# Fitting a minibinder to a cytochrome c domain

The surface this binder covers is a largely nonpolar patch, formed by an alanine-rich helix and a loop of glycine, valine and proline. It belongs to a cytochrome c domain-containing protein from Pseudomonadales.

Target sequence: MARRMGDRFRYLLLMVVLTLWPAFAHSAEKKTEAELRNFVVQDCGSCHGLTFKGGLGPPLRPSDIEQLPVAAIEAIIREGVPGTAMPPWKALLTDDDMAWISRQLKSGALLEKTR

Starting binder, 70 residues: QHSYEWDPEKVFKTKEEAFKYAGEDFEKAYEKVKDSPDGSALYYDPEKGRVVNVIIEDGIFRVSILEVKQ

Predicted complex (target, then binder):
Amino acid sequence: MARRMGDRFRYLLLMVVLTLWPAFAHSAEKKTEAELRNFVVQDCGSCHGLTFKGGLGPPLRPSDIEQLPVAAIEAIIREGVPGTAMPPWKALLTDDDMAWISRQLKSGALLEKTR
Amino acid sequence: QHSYEWDPEKVFKTKEEAFKYAGEDFEKAYEKVKDSPDGSALYYDPEKGRVVNVIIEDGIFRVSILEVKQ
Repeated sequence: MARRMGDRFRYLLLMVVLTLWPAFAHSAEKKTEAELRNFVVQDCGSCHGLTFKGGLGPPLRPSDIEQLPVAAIEAIIREGVPGTAMPPWKALLTDDDMAWISRQLKSGALLEKTR
Repeated sequence: QHSYEWDPEKVFKTKEEAFKYAGEDFEKAYEKVKDSPDGSALYYDPEKGRVVNVIIEDGIFRVSILEVKQ
């Protein structure tokens, strides 16, 4: 009836790994800040201009959106604007992503580059 | 955790009916439409906590309202 000490220790390690698995998978789905910046420049900039000066869509610089609170910007990104070319983005972005983008647009931080 | 969705779009044949629906918010958005490249414009009303979008297309007024948490 003697048990080897290595088997008990391996069993405990396997239990710990199994309990941690869901947390690792969940956190791995988040975009990095750099990936999100690139997404905004490419996907939002295609219509609003790469420097957000306007294009097919309206300009998005802080002075252009100063009357819109962050919550309104986020809701517009989430739900789009019916009847226009602005699509809902909630299928491609998480709530945290949209909140971050809205704050960055409002503050002008996305226009702050290496320069 | 609030979910904000656009109210169903309303369509009006006259400016007066659109004004009855959205009031001054319609007028504010409407004034911006003429400078818009796609015939649509948004106005945010801080007192009512809402966004009003106006599209003018083929002589009709399409008005959408989005409630925003204050």

All structures and binding effects here are predicted rather than measured. Residues belong to the binder unless assigned to the target.

Initially, Y44, L66 and V68 cover target L68, P69, A71, A72 and A75. W6, L42, N53 and I55 meet the target's G80–G83 loop.

## P37F + V51I

Problem: What do a loop phenylalanine and a strand 3 isoleucine do to the starting design?

Solution: The mutant is superior by the score and becomes the current lead. P37 had no stable contact, whereas F37 rests on target G57 and P58. V51 only grazed target A72, while I51 packs against target A72 and I76. E5 gains a salt bridge to target K90, and W6 reaches target E79. Added nonpolar burial may help, though neither change is isolated.

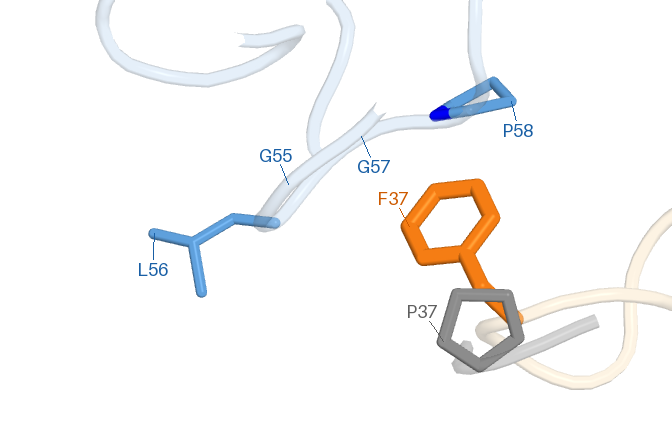
P37F beside target G55–P58, with the old side chain gray, the new one orange and target residues blue. Throughout, dashed lines are the polar contacts of just the one model drawn; a bond that most other predictions lack is treated as absent in the text.

## W6R + N53Y

Problem: How do arginine at 6 and tyrosine at 53 fare?

Solution: They are far inferior by the score, and no reliable pose emerges. W6 lay against target E79, V81 and P82 and hydrogen-bonded to the target's G80 backbone, while N53 touched target V81. A flexible, charged arginine may poorly replace tryptophan's broad ring.

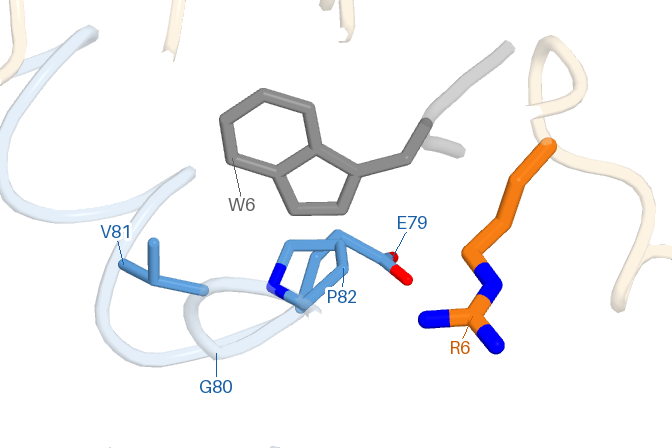
W6R, laid onto the earlier pose, near target E79–P82.

## W6F + I55M

Problem: What about phenylalanine at 6 with methionine in strand 3?

Solution: By the score, this pair is far inferior, and its placement is uncertain. Phenylalanine is aromatic but lacks tryptophan's hydrogen-bonding ring NH. Replacing I55, which sat on target G83, may also matter.

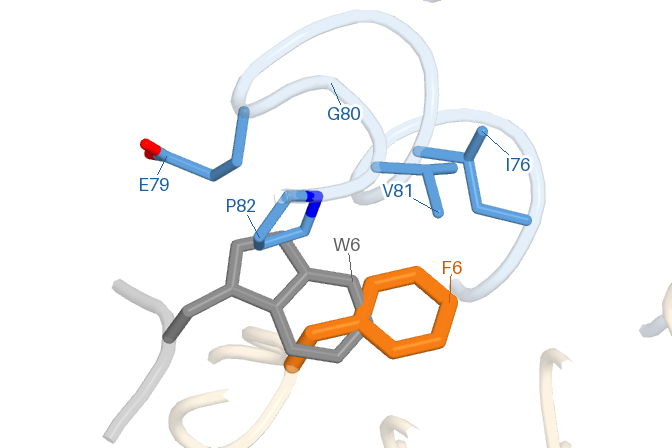
W6F beside target I76 and E79–P82.

## S3Q + W6L

Problem: What follows from glutamine at 3 and leucine at 6?

Solution: The result is far inferior by the score, with no dependable pose. S3 only brushed target R78, so losing W6's packing and hydrogen bond is the likelier cause.

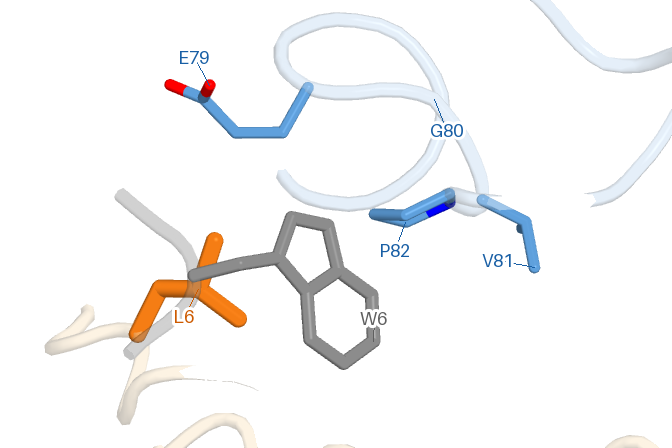
W6L near target E79–P82.

## F37N + L42M + Y44I

Problem: How does a polar residue at 37 combine with two strand 2 changes?

Solution: It proves far inferior by the score. The binder shifts, N37 makes no lasting contact, and M42 meets target V81 where L42 met target I76. Y44 spanned target L68, P69 and A72, but I44 keeps only the first. I51 also leaves the target helix, suggesting broadly disrupted packing.

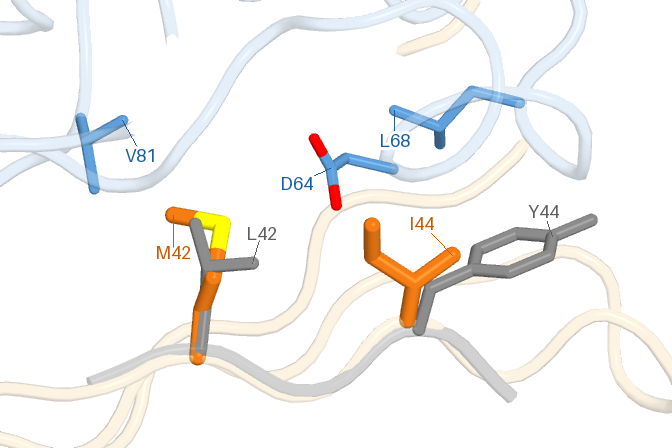
Y44I and L42M, with the old binder laid onto the new pose, near target D64, L68 and V81.

## F37P + I55E

Problem: What if proline returns to 37 and 55 becomes glutamate?

Solution: The score rates this far inferior. P37 gives up target G57 and P58, and E55 scarcely reaches target G83, although N53 gains a hydrogen bond to the target's P82 backbone. A charge may be costly beside glycine, which offers no countercharge.

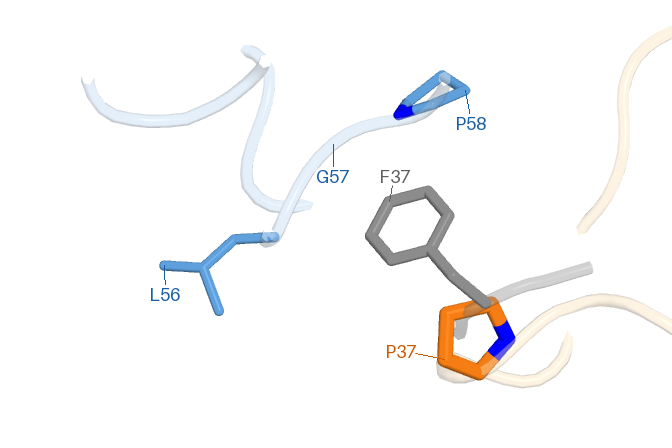
F37P beside target L56, G57 and P58.

## S64V + V68M

Problem: How do valine in strand 4 and methionine in the tail compare?

Solution: They are far inferior by the score. Position 64 still just skims target P82, while M68 loses V68's hold on target A71 and A72. L42 and Y44 also lose target helix contacts, so the cost may be spread across the interface.

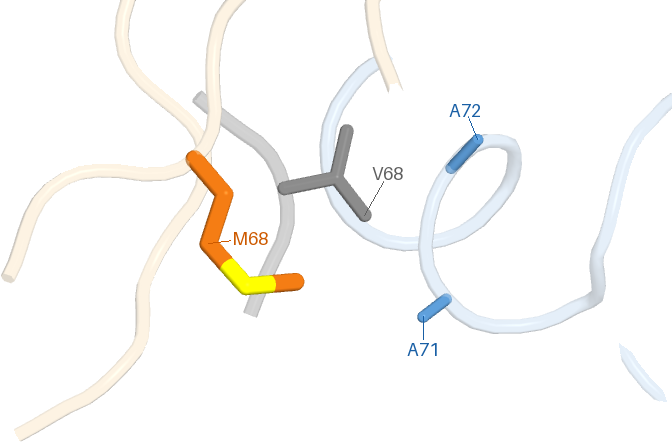
V68M near target A71 and A72.

## Y4N + W6F + S64V

Problem: What happens when 4 and 6 shrink and 64 becomes valine?

Solution: This mutant is far inferior by the score and cannot be placed reliably. Y4 and S64 had only marginal contacts, which again points toward the missing tryptophan.

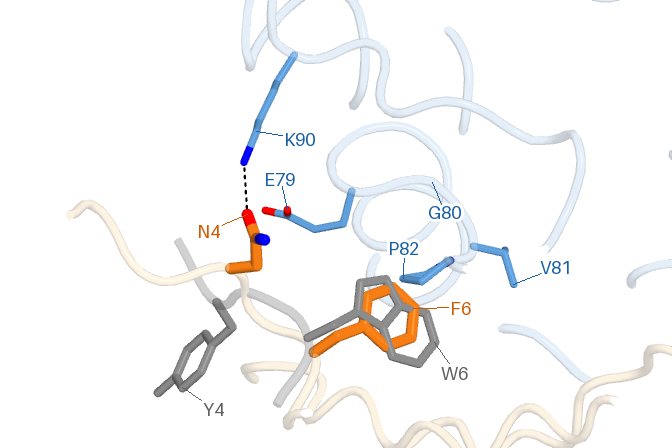
W6F and Y4N with target E79–P82 and K90.

## S3E + V68I

Problem: What comes of an acid at 3 and one more carbon at 68?

Solution: A far inferior design results, by the score. E3 has no steady partner, and I68 keeps target A72 but loses target A71. E5's salt bridge disappears, as does packing by W6 and L66 on target E79. The larger side chain may unsettle the fit, or E3 may repel target E79.

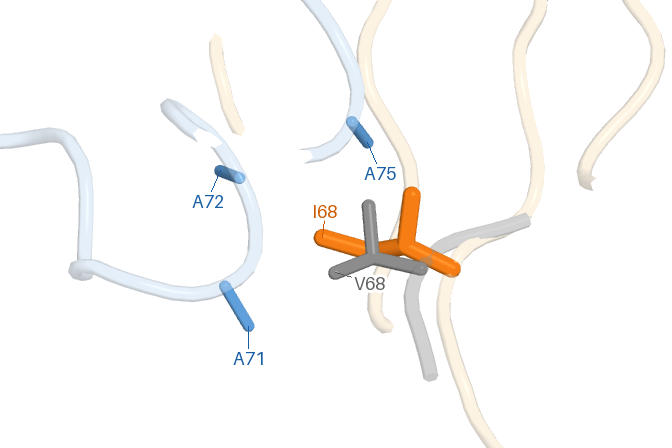
V68I beside target A71, A72 and A75.

## E9L + F19K + D45S

Problem: What is the effect of changing three residues that lack stable target contacts?

Solution: The mutant is superior by the score and becomes the current lead. L9, in a loop, now packs against target P82, and N53 hydrogen-bonds to that proline's backbone. K19 in helix 1 and S45 in strand 2 stay out of contact. Leucine covering the nonpolar ring plausibly helps, but it is not tested alone.

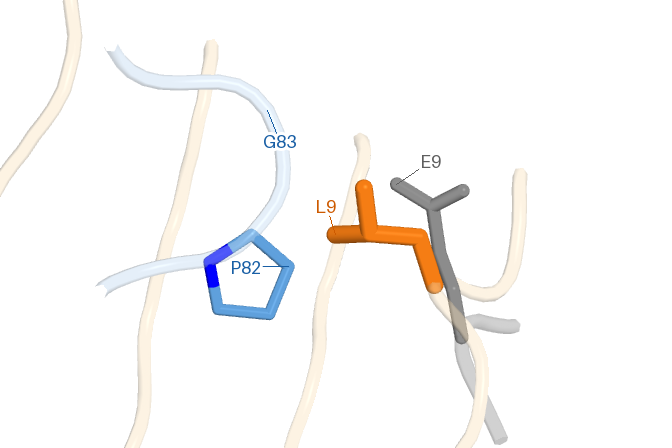
E9L next to target P82 and G83.

## F37L + L66I + V68N

Problem: How do leucine at 37, isoleucine at 66 and asparagine at 68 perform?

Solution: Together they are far inferior by the score. L37 merely grazes target G55. In strand 4, L66 covered target A75 and E79, whereas I66 hardly reaches the alanine. Polar N68 leaves target A71 and A72, and L9 loses target P82. Thinner packing probably explains the drop.

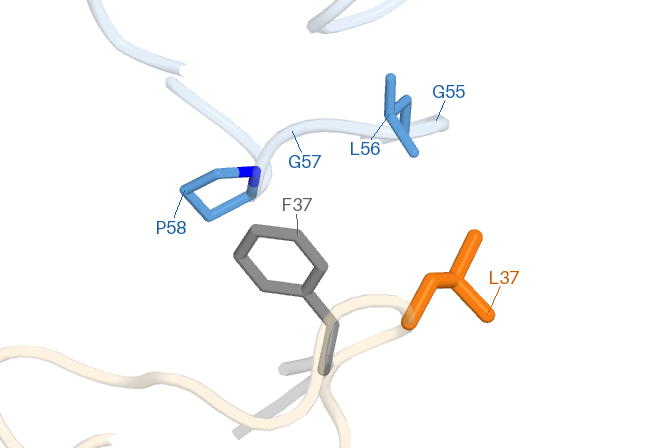
F37L near target G55–P58.

## I51V + V68Y

Problem: What if 51 returns to valine while 68 becomes tyrosine?

Solution: The score is about level, so the current lead stays. Both positions lose their packing on the target helix. However, Y4 settles onto target A71 and A72 and makes a backbone hydrogen bond to target R78, perhaps compensating.

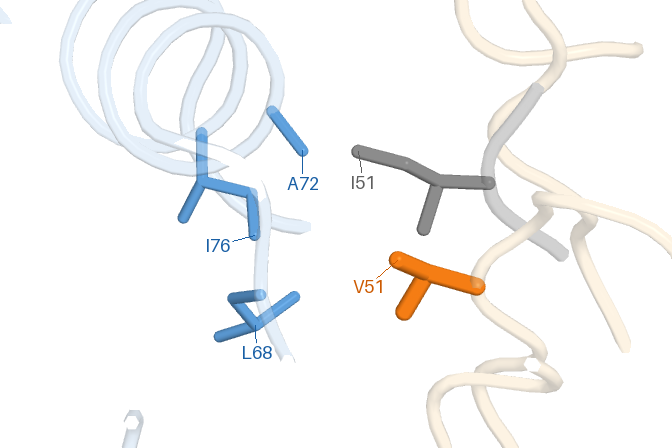
I51V with target L68, A72 and I76.

## L9I + V52L

Problem: What do conservative changes at 9 and 52 bring?

Solution: They are inferior by the score. I9 still covers target P82, and position 52 in strand 3 remains out of contact. E5 loses both its salt bridge and a like-charge approach to target E79, so the contacts give no clear explanation.

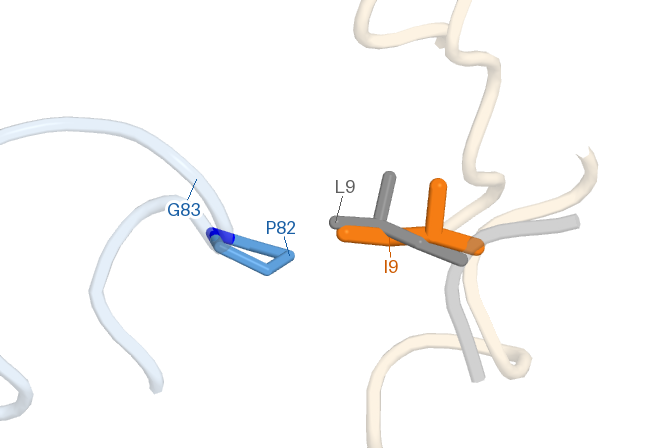
L9I beside target P82 and G83.

## F37W + S64L

Problem: How does the design respond to larger residues at 37 and 64?

Solution: It is far inferior by the score, without a trustworthy pose. F37 lay on target G57 and P58, and S64 skimmed target P82. Crowding at either site is possible but unproven.

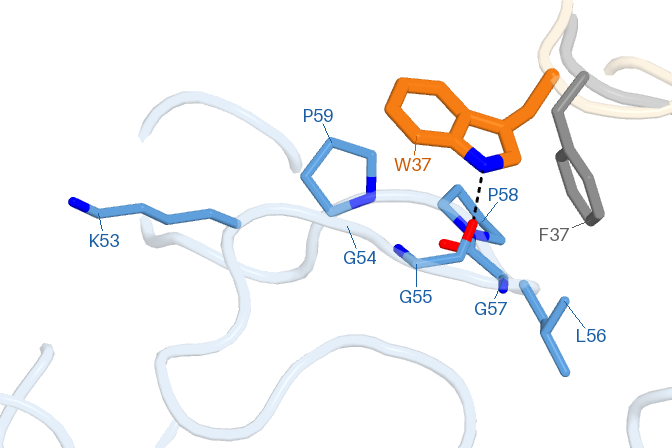
F37W near target K53–P59.

## E27L + F37P + R50Y

Problem: What happens when proline at 37 accompanies changes in helix 2 and strand 3?

Solution: The mutant is comparable by the score and is not kept. Positions 27 and 50 have no steady contact before or after, and P37 loses target G57 and P58. F37 may therefore be dispensable, which makes I55E the likelier problem in F37P + I55E.

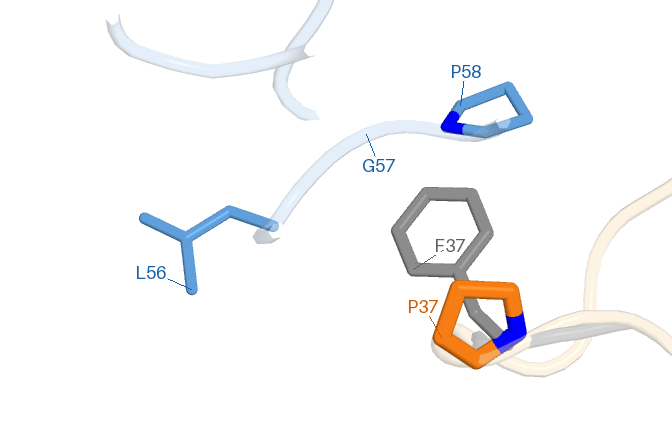
F37P with target L56, G57 and P58.

## Y4H + I51T + N53H

Problem: What do histidines at 4 and 53 do alongside threonine at 51?

Solution: The score marks them far inferior, and the pose is unresolved. Y4 was peripheral, but I51 covered target A72 and I76, and N53 engaged target V81 and P82. Threonine's hydroxyl may suit that nonpolar patch poorly, and histidine may miss asparagine's hydrogen bond.

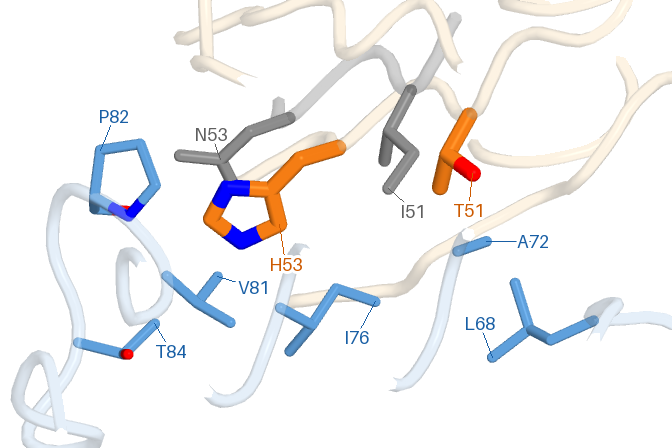
N53H and I51T near target A72, I76, V81 and P82.

## F37D + I51F

Problem: How does aspartate at 37 pair with phenylalanine at 51?

Solution: The pair roughly ties by the score, leaving the current lead in place. D37 loses target G57 and P58, and E5's salt bridge goes. F51 keeps target A72 and I76 and adds target L68, possibly offsetting those losses.

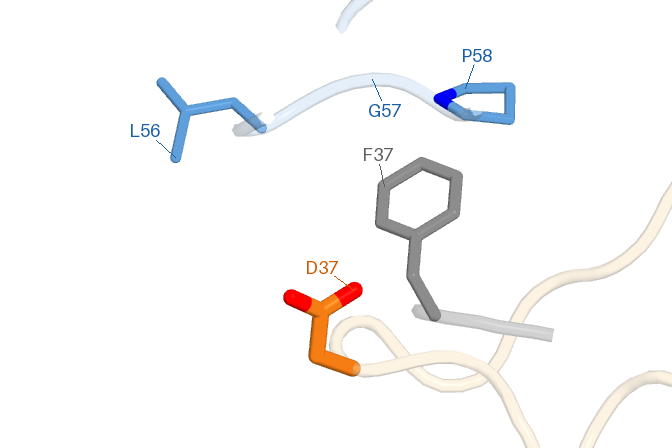
F37D beside target L56, G57 and P58.

## What this target wants

The best design carries P37F + V51I + E9L + F19K + D45S. It is far superior to the start by the score, with a confidently predicted interface.

Final sequence: QHSYEWDPLKVFKTKEEAKKYAGEDFEKAYEKVKDSFDGSALYYSPEKGRIVNVIIEDGIFRVSILEVKQ

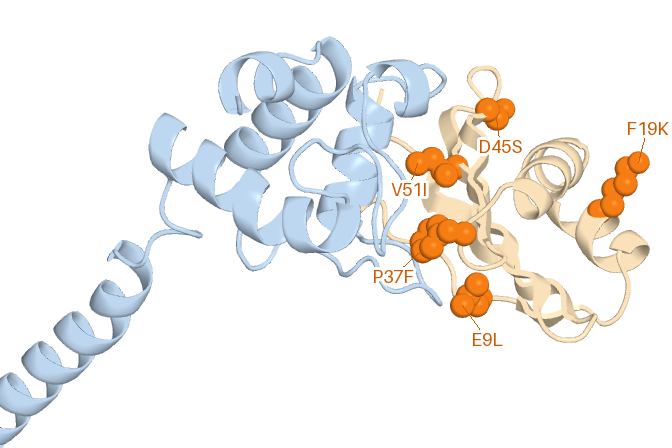
The final complex, with the target pale blue, the binder pale orange and side chains that differ from the start as orange spheres.

Along the target's G80–G83 loop, the predictions favor tryptophan at 6 and asparagine at 53, which combine packing with hydrogen bonds to the target backbone, supported by nonpolar L9 and I55. Every mutant replacing W6 loses a reliable pose, although each carries other changes.

Over the target helix, they favor hydrophobic cover from L42, Y44, I51, L66 and V68. Phenylalanine at 51 and tyrosine at 68 are each tolerated in one combination. F37's packing and E5's salt bridge appear optional, since some mutants without them hold level.

The predictions disfavor combinations that put a charge at 55, a polar residue at 51 or a larger residue at 64, and those that strip packing from the target helix without replacing it.